The starting design is a nanobody that lies across a mostly helical face of a DUF721 domain-containing protein from Schleiferiaceae. All structures and binding outcomes here are computational estimates, and none has been measured.

Target: MKRKNELSLGEVLQLLKKKYGWGDKMMEVAAKNAWYRILGPVAQNHTINISYERQTLTIHLNSSVLREELWMYKEKLIKAINEEIGQEEIVVKNIVLL

Starting nanobody, numbered sequentially along the chain: QVQLQESGGGLVQAGGSLRLSCAASGISISFRNVAWYRQTPGKQRERIAIIDVDGNTNYVDSVKGRFTISRDDAKNTMYLQMNSLIPEDTAVYYCNLQTALPYFPDDFWGRGTQVTVSS

Backbone model:
């Protein structure tokens, strides 16, 4: 009789996320919410659309000046987004500014 | 709704210490400069300490060496450690968050906390 309880903690967490619907859609919502919480009115006023796929947050902005400023802070922005989400694993690895 | 709430103020004897805290909600401090201001009656609000997104600090001369600003971005909280207090430090102290983006300024203010230093 084979035992079924030898999953790693990471495997258990993945199963729990899948079982409760905490997957790509939930990560997408969390990343989008973090973007708005970090930039506040700037995000509200300048975001045309925002999408998330494969740990990449893609943000279409209505200002080339804002895009250039945020590009200079890209790594700090990624760090801030992941801290705001608060998950142990990294949710956003890259940001694409359009 | 963005809120900044100061705590830790009060009455203290000269030579004493206080630690002010400022908890933010509705906005993240992680991508912002963090500052403490103070104001005495009849005077304009004065920035006394700032810590930027890179952790660089600056202080006005009157508090340099006695006050230490810090931030804990994971707790969304900023601090001001005030040592060697003198009666001239008596004021209302405000926390402040400012964007690091020079062409897209915004800022947020706390409601203030009273610090009173008795001789």

In CDR1, Ser28 hydrogen-bonds to the target's Arg37 backbone and Glu84, while Phe31 rests among the target's Ile38, Leu39, Leu70, Tyr73, Lys76 and Leu77. Asp54 in CDR2 forms a salt bridge with the target's Lys76. In CDR3, Leu101 lies against the target's Glu69, Leu70 and Tyr73, and Phe104 covers its Val42, His46, Val65, Leu66 and Glu69.

There is reason to expect that S28D+D106G makes binding much weaker. The variant has no reliable pose. Asp28 would put a negative charge beside the target's Glu84, but glycine may also loosen CDR3, so the cause is uncertain.

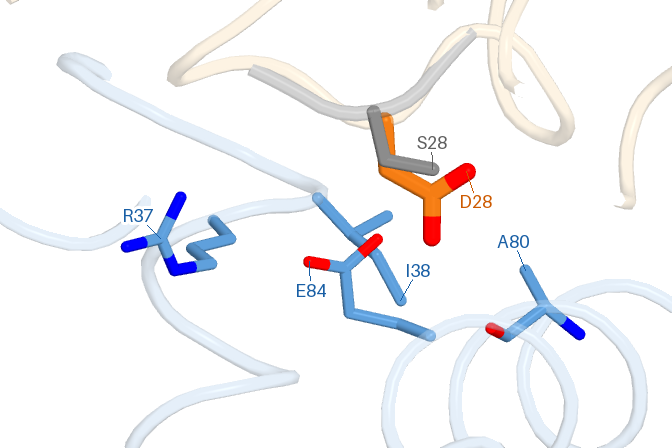
S28D overlaid on the earlier pose near target Arg37, Ile38 and Glu84, with the old side chain gray, the new one orange and target residues blue. Dashes in these pictures mark polar contacts in a single prediction; only those that persist from model to model count as bonds in the text.

Consider L101F, which lowers the predicted affinity. No dependable pose emerges to show why, though a rigid ring may be harder than leucine to fit against the target's Leu70 and Tyr73 in this design.

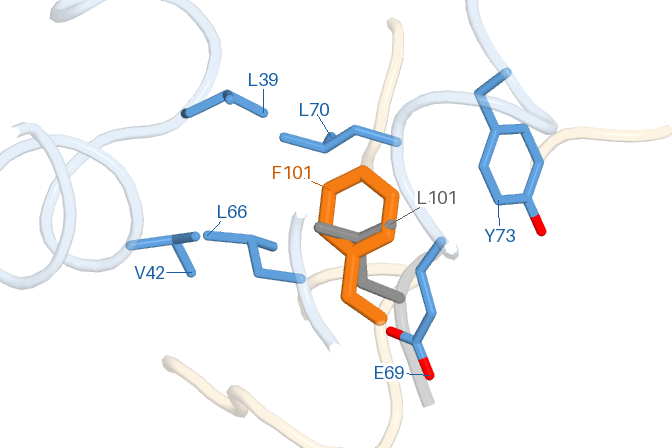
L101F beside target Leu39, Glu69, Leu70 and Tyr73.

The S28R+S30H variant seems, in the model, to bind less strongly than the starting design. Two small CDR1 serines become bulky, which could crowd the target's Ile38 and Ala80, but the placement is too uncertain to tell.

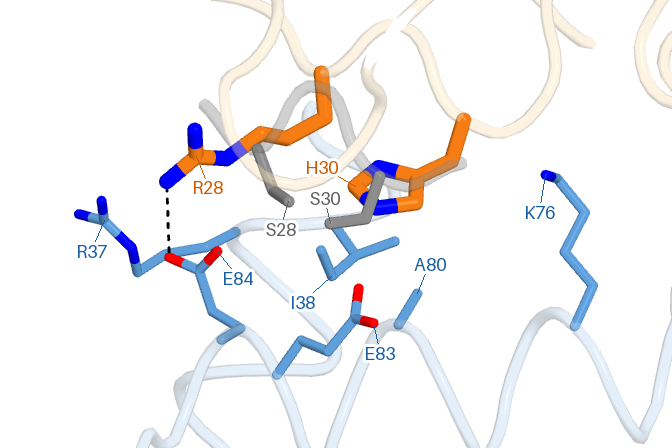
S28R+S30H near target Arg37, Ile38, Ala80 and Glu84.

For S28N+P102H, predicted affinity declines sharply. The swaps replace the serine bonded to the target's Glu84 and a loop-stiffening proline that touches its Glu69. Without a trustworthy pose, neither can be singled out.

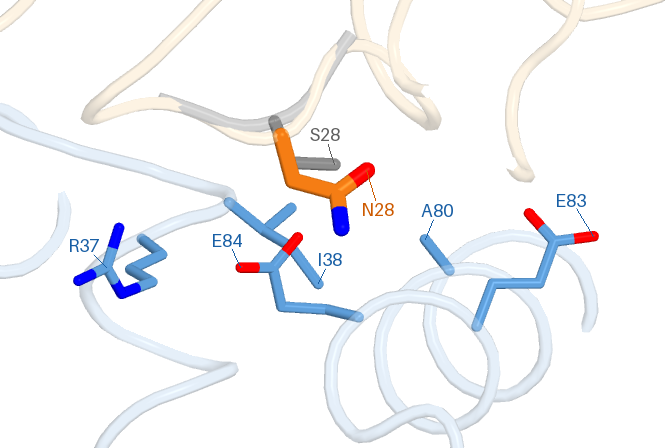
S28N overlaid on the earlier pose near target Arg37, Ile38 and Glu84.

Modelled binding for G26K+S28T+L101V is likely far worse than for the starting design, and the pose is again unresolved. Threonine keeps the hydroxyl at 28 but adds a branch, valine shortens the reach toward the target's Leu70, and lysine brings positive charge near its Arg37. Any of these could contribute.

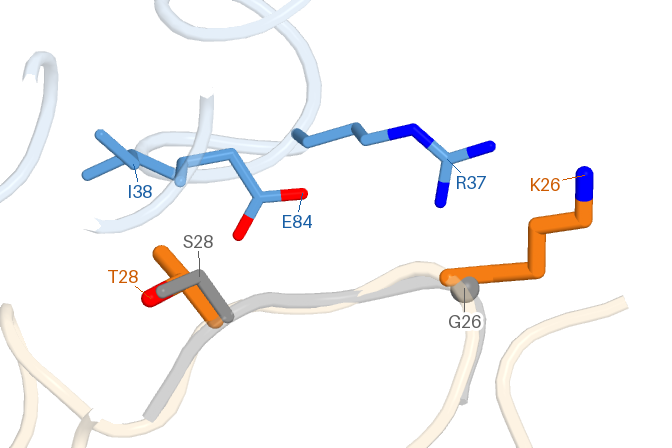
G26K and S28T overlaid on the earlier pose near target Arg37, Ile38 and Glu84.

I27H is expected to weaken binding. The binder's Ile27 only grazes the target's Arg37 and Gly40, and the variant cannot be placed reliably, so contacts do not explain the loss.

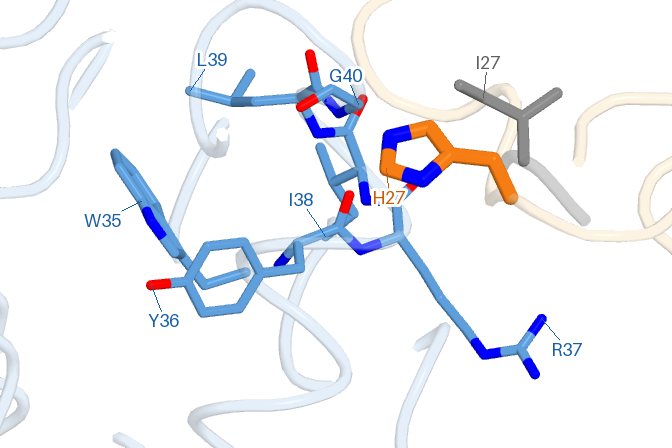
I27H overlaid on the earlier pose near target Arg37, Ile38 and Gly40.

With R32K+L101I+Y103W, computed affinity is greatly lowered. Each swap keeps its chemical class but changes shape, at positions touching the target's Ile38 backbone, Leu70 and Glu69 respectively. No convincing pose shows which matters.

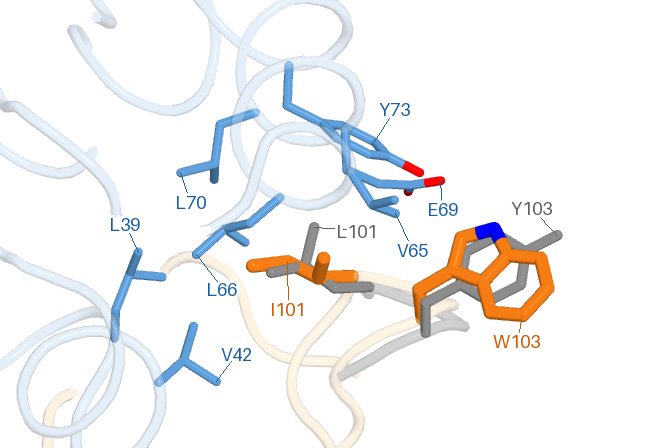
L101I and Y103W near target Val65, Glu69, Leu70 and Tyr73.

The A100P variant appears in the prediction to bind more strongly, and becomes the best design so far. Alanine hardly reaches the target's Tyr73, whereas proline sits against it and may also steady CDR3. The binder's Asp54 and Asp106 gain packing on the target's Lys76 and Pro41, while its Arg32 trades a hydrogen bond to the target's Ile38 backbone for one to Leu39.

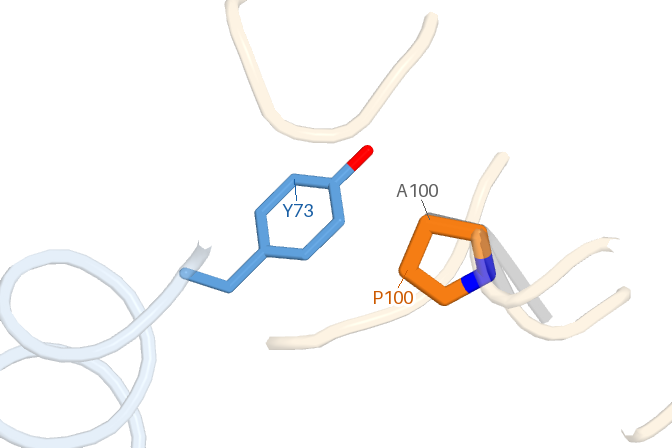
A100P beside target Tyr73.

For R32N+L101M, predicted affinity declines, so both swaps are dropped. The shorter Asn32 loses the bond to the target's Leu39 backbone. Met101 reaches the target's Val42 and Leu66 but leaves Tyr73, and the binder's Ser30, Pro102 and Asp106 lose packing. New contacts from its Ile27 and Pro100 apparently do not compensate.

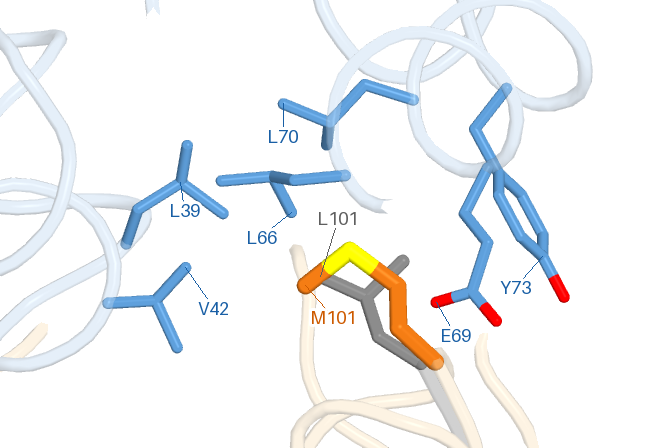
L101M among target Val42, Leu66, Glu69, Leu70 and Tyr73.

Y103R+D106S likely improves modelled binding, and both swaps are carried forward. Arg103 keeps tyrosine's packing on the target's Val65 and Glu69 and adds a salt bridge and a backbone hydrogen bond to Glu69. Ser106 has less contact with the target's Pro41 but removes a negative charge. Better charge matching is a plausible reason, though the swaps are not tested apart.

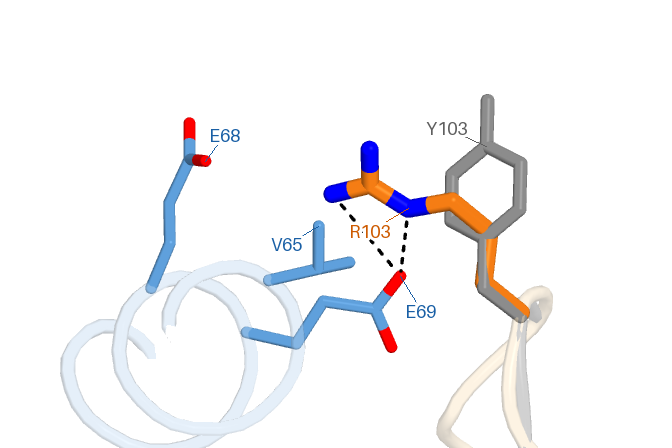
Y103R near target Val65, Glu68 and Glu69.

There is reason to expect that S30R+F31M+V53L strengthens binding, making this the best design so far. Ser30 touches the target's Ala80 and hydrogen-bonds to Glu83, whereas Arg30 forms salt bridges with both Glu83 and Glu84 and bonds to the Glu83 backbone. Flexible Met31 gives up the target's Leu39 and Leu70, keeps Tyr73 and Leu77, and picks up Ile38, Lys76 and Ala80. Leu53 has less contact with the target's Lys76 than valine does, and the binder's Asp73 no longer sits near the like-charged target Glu83. The salt bridges look helpful, but the gain belongs to the three swaps together.

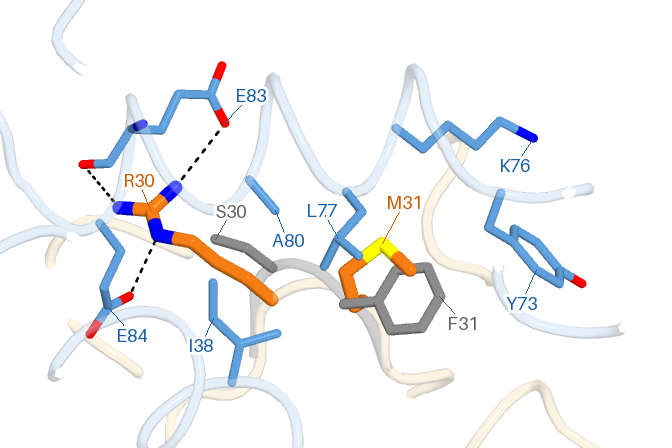
S30R and F31M near target Ile38, Tyr73, Leu77, Glu83 and Glu84.

Consider G26S+L101F, which neither raises nor lowers predicted affinity appreciably and is not kept. Binder position 26 has no lasting contact either way. Phe101 exchanges the target's Glu69 for Leu39, while the binder's Phe104 loses the target's Val42, suggesting an even trade.

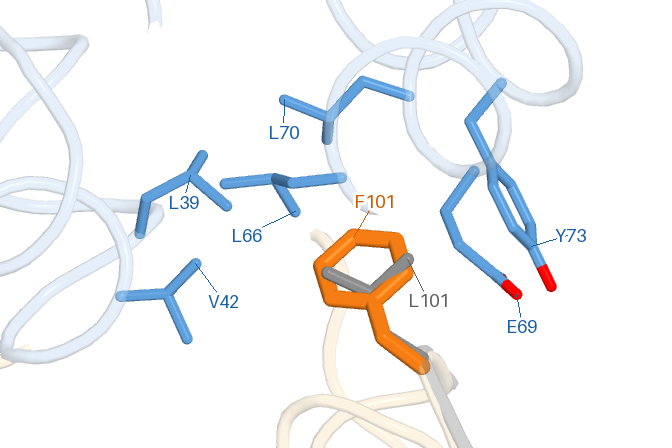
L101F among target Leu39, Val42, Leu70 and Tyr73.

L101F alone seems, in the model, to bind about as strongly as the best design so far, so leucine stays. The ring adds the target's Leu39 to leucine's contacts, but the binder's Arg103 loses its salt bridge and packing with the target's Glu69, and Phe104 again loses Val42. The same swap hurts the starting design, so its effect appears to depend on the surrounding residues.

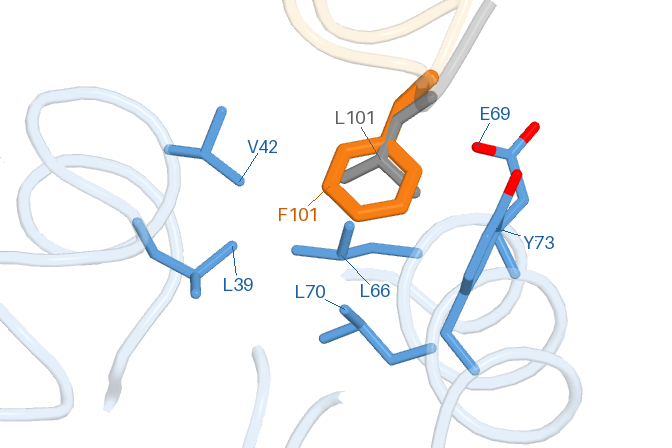
L101F beside target Leu39, Glu69, Leu70 and Tyr73.

For R30S+L101F+S106E, computed affinity falls. Ser30 gives up both salt bridges, the binder's Ser28 loses its bond to the target's Glu84, and Glu106 touches the target's Pro41 while restoring a negative charge. Since L101F alone is about neutral here, the other two swaps are the likelier cause.

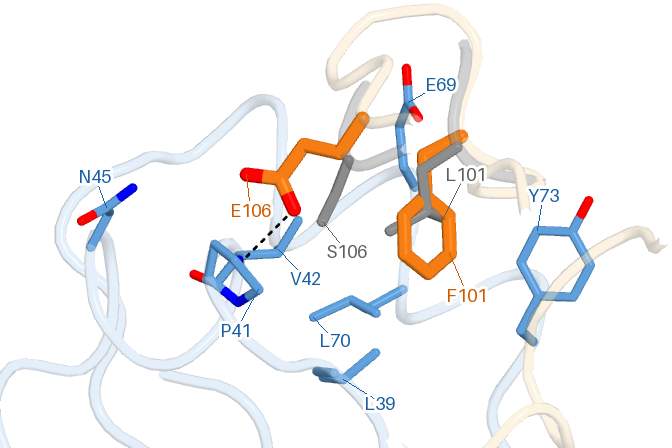
L101F and S106E near target Leu39, Pro41, Val42 and Leu70.

Predicted binding for S28Q+R30L+F104Y is likely far worse than for the best design so far. Gln28 still bonds to the target's Glu84 but loses the Arg37 backbone bond and Ile38 packing. Leu30 touches the target's Lys79 and Ala80 but cannot form salt bridges. Tyr104 gains a hydrogen bond to the target's Ser63 while leaving Val42 and Glu69. The loss may be spread across all three.

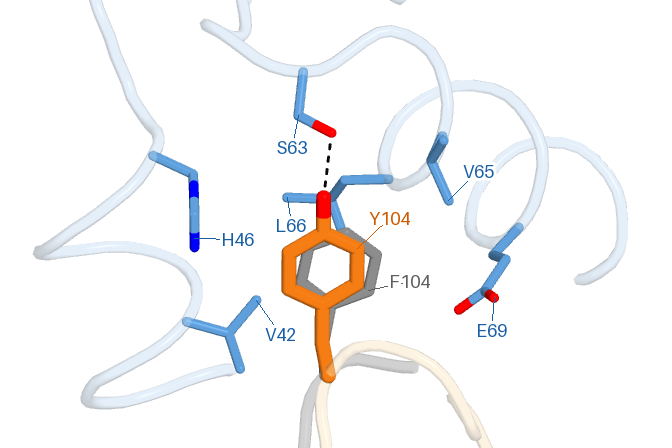
F104Y near target Val42, His46, Ser63, Val65 and Leu66.

L53I is expected to make binding neither stronger nor weaker, and is not adopted. Isoleucine sits against the target's Tyr73, which leucine only brushes, but this extra CDR2 contact seems to add little.

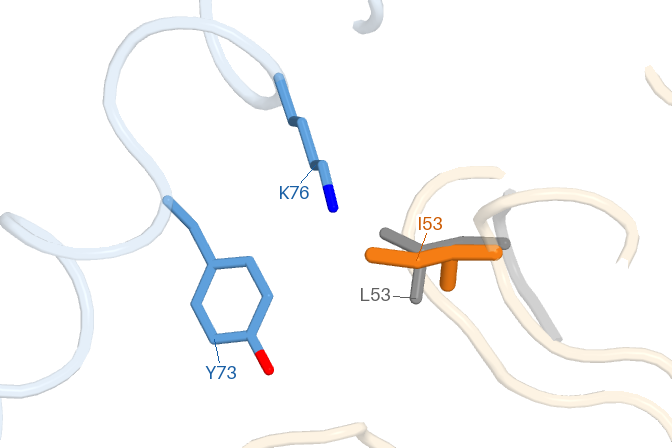
L53I near target Tyr73 and Lys76.

With I27M+D54Y+P100G, modelled affinity is greatly lowered. Met27 gains packing on the target's Gly40, but Tyr54 trades the Lys76 salt bridge for contact with Tyr73. Gly100 largely lets go of that same target tyrosine and probably loosens CDR3. The binder's Arg30 and Arg32 also lose their bonds to the target backbone, so no single cause stands out.

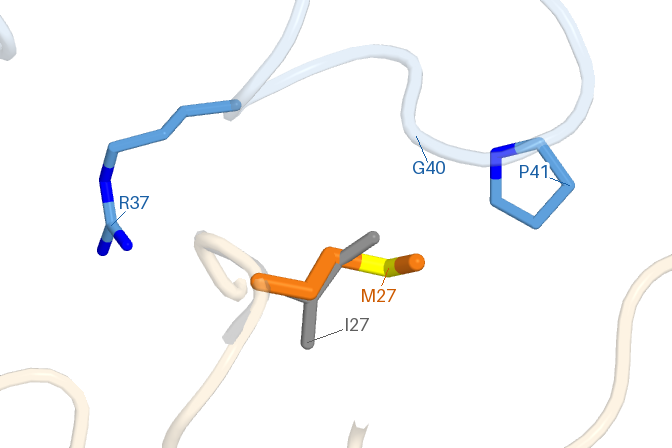
I27M near target Arg37, Gly40 and Pro41.

The best design overall carries S30R+F31M+V53L+A100P+Y103R+D106S. It is predicted to bind far more strongly than the starting design, with a confidently modelled interface.

Final sequence: QVQLQESGGGLVQAGGSLRLSCAASGISIRMRNVAWYRQTPGKQRERIAIIDLDGNTNYVDSVKGRFTISRDDAKNTMYLQMNSLIPEDTAVYYCNLQTPLPRFPSDFWGRGTQVTVSS

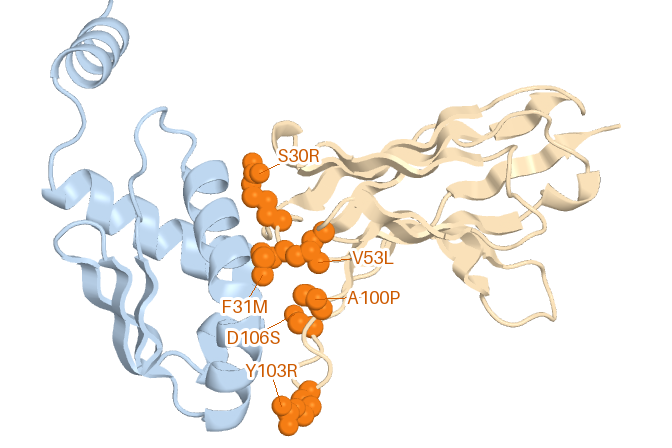
The final complex, with the target pale blue, the binder pale orange and side chains that differ from the start as orange spheres.

The predictions favor a binder that covers this target's hydrophobic surface and matches the charges around it. The packing comes from methionine at binder position 31 against the target's Ile38, Tyr73 and Leu77, proline at 100 against Tyr73, leucine at 101 against Leu70 and Tyr73, and phenylalanine at 104 over Val42, Val65 and Leu66. Only the proline's benefit is isolated by a single swap. For charge, the favored residues are arginine at 30 for the target's Glu83 and Glu84, arginine at 103 for its Glu69, and aspartate at 54 for its Lys76. A small serine at 28 and a long arginine at 32 supply bonds to the target backbone.

The predictions argue against replacing the binder's Ser28 or Arg32, or giving up the salt bridges at 30 and 54, although these swaps all come in combinations. They also disfavor histidine at 27 and, less certainly, an acidic residue at 106. Extra contact from phenylalanine at 101 or isoleucine at 53 brings no predicted gain.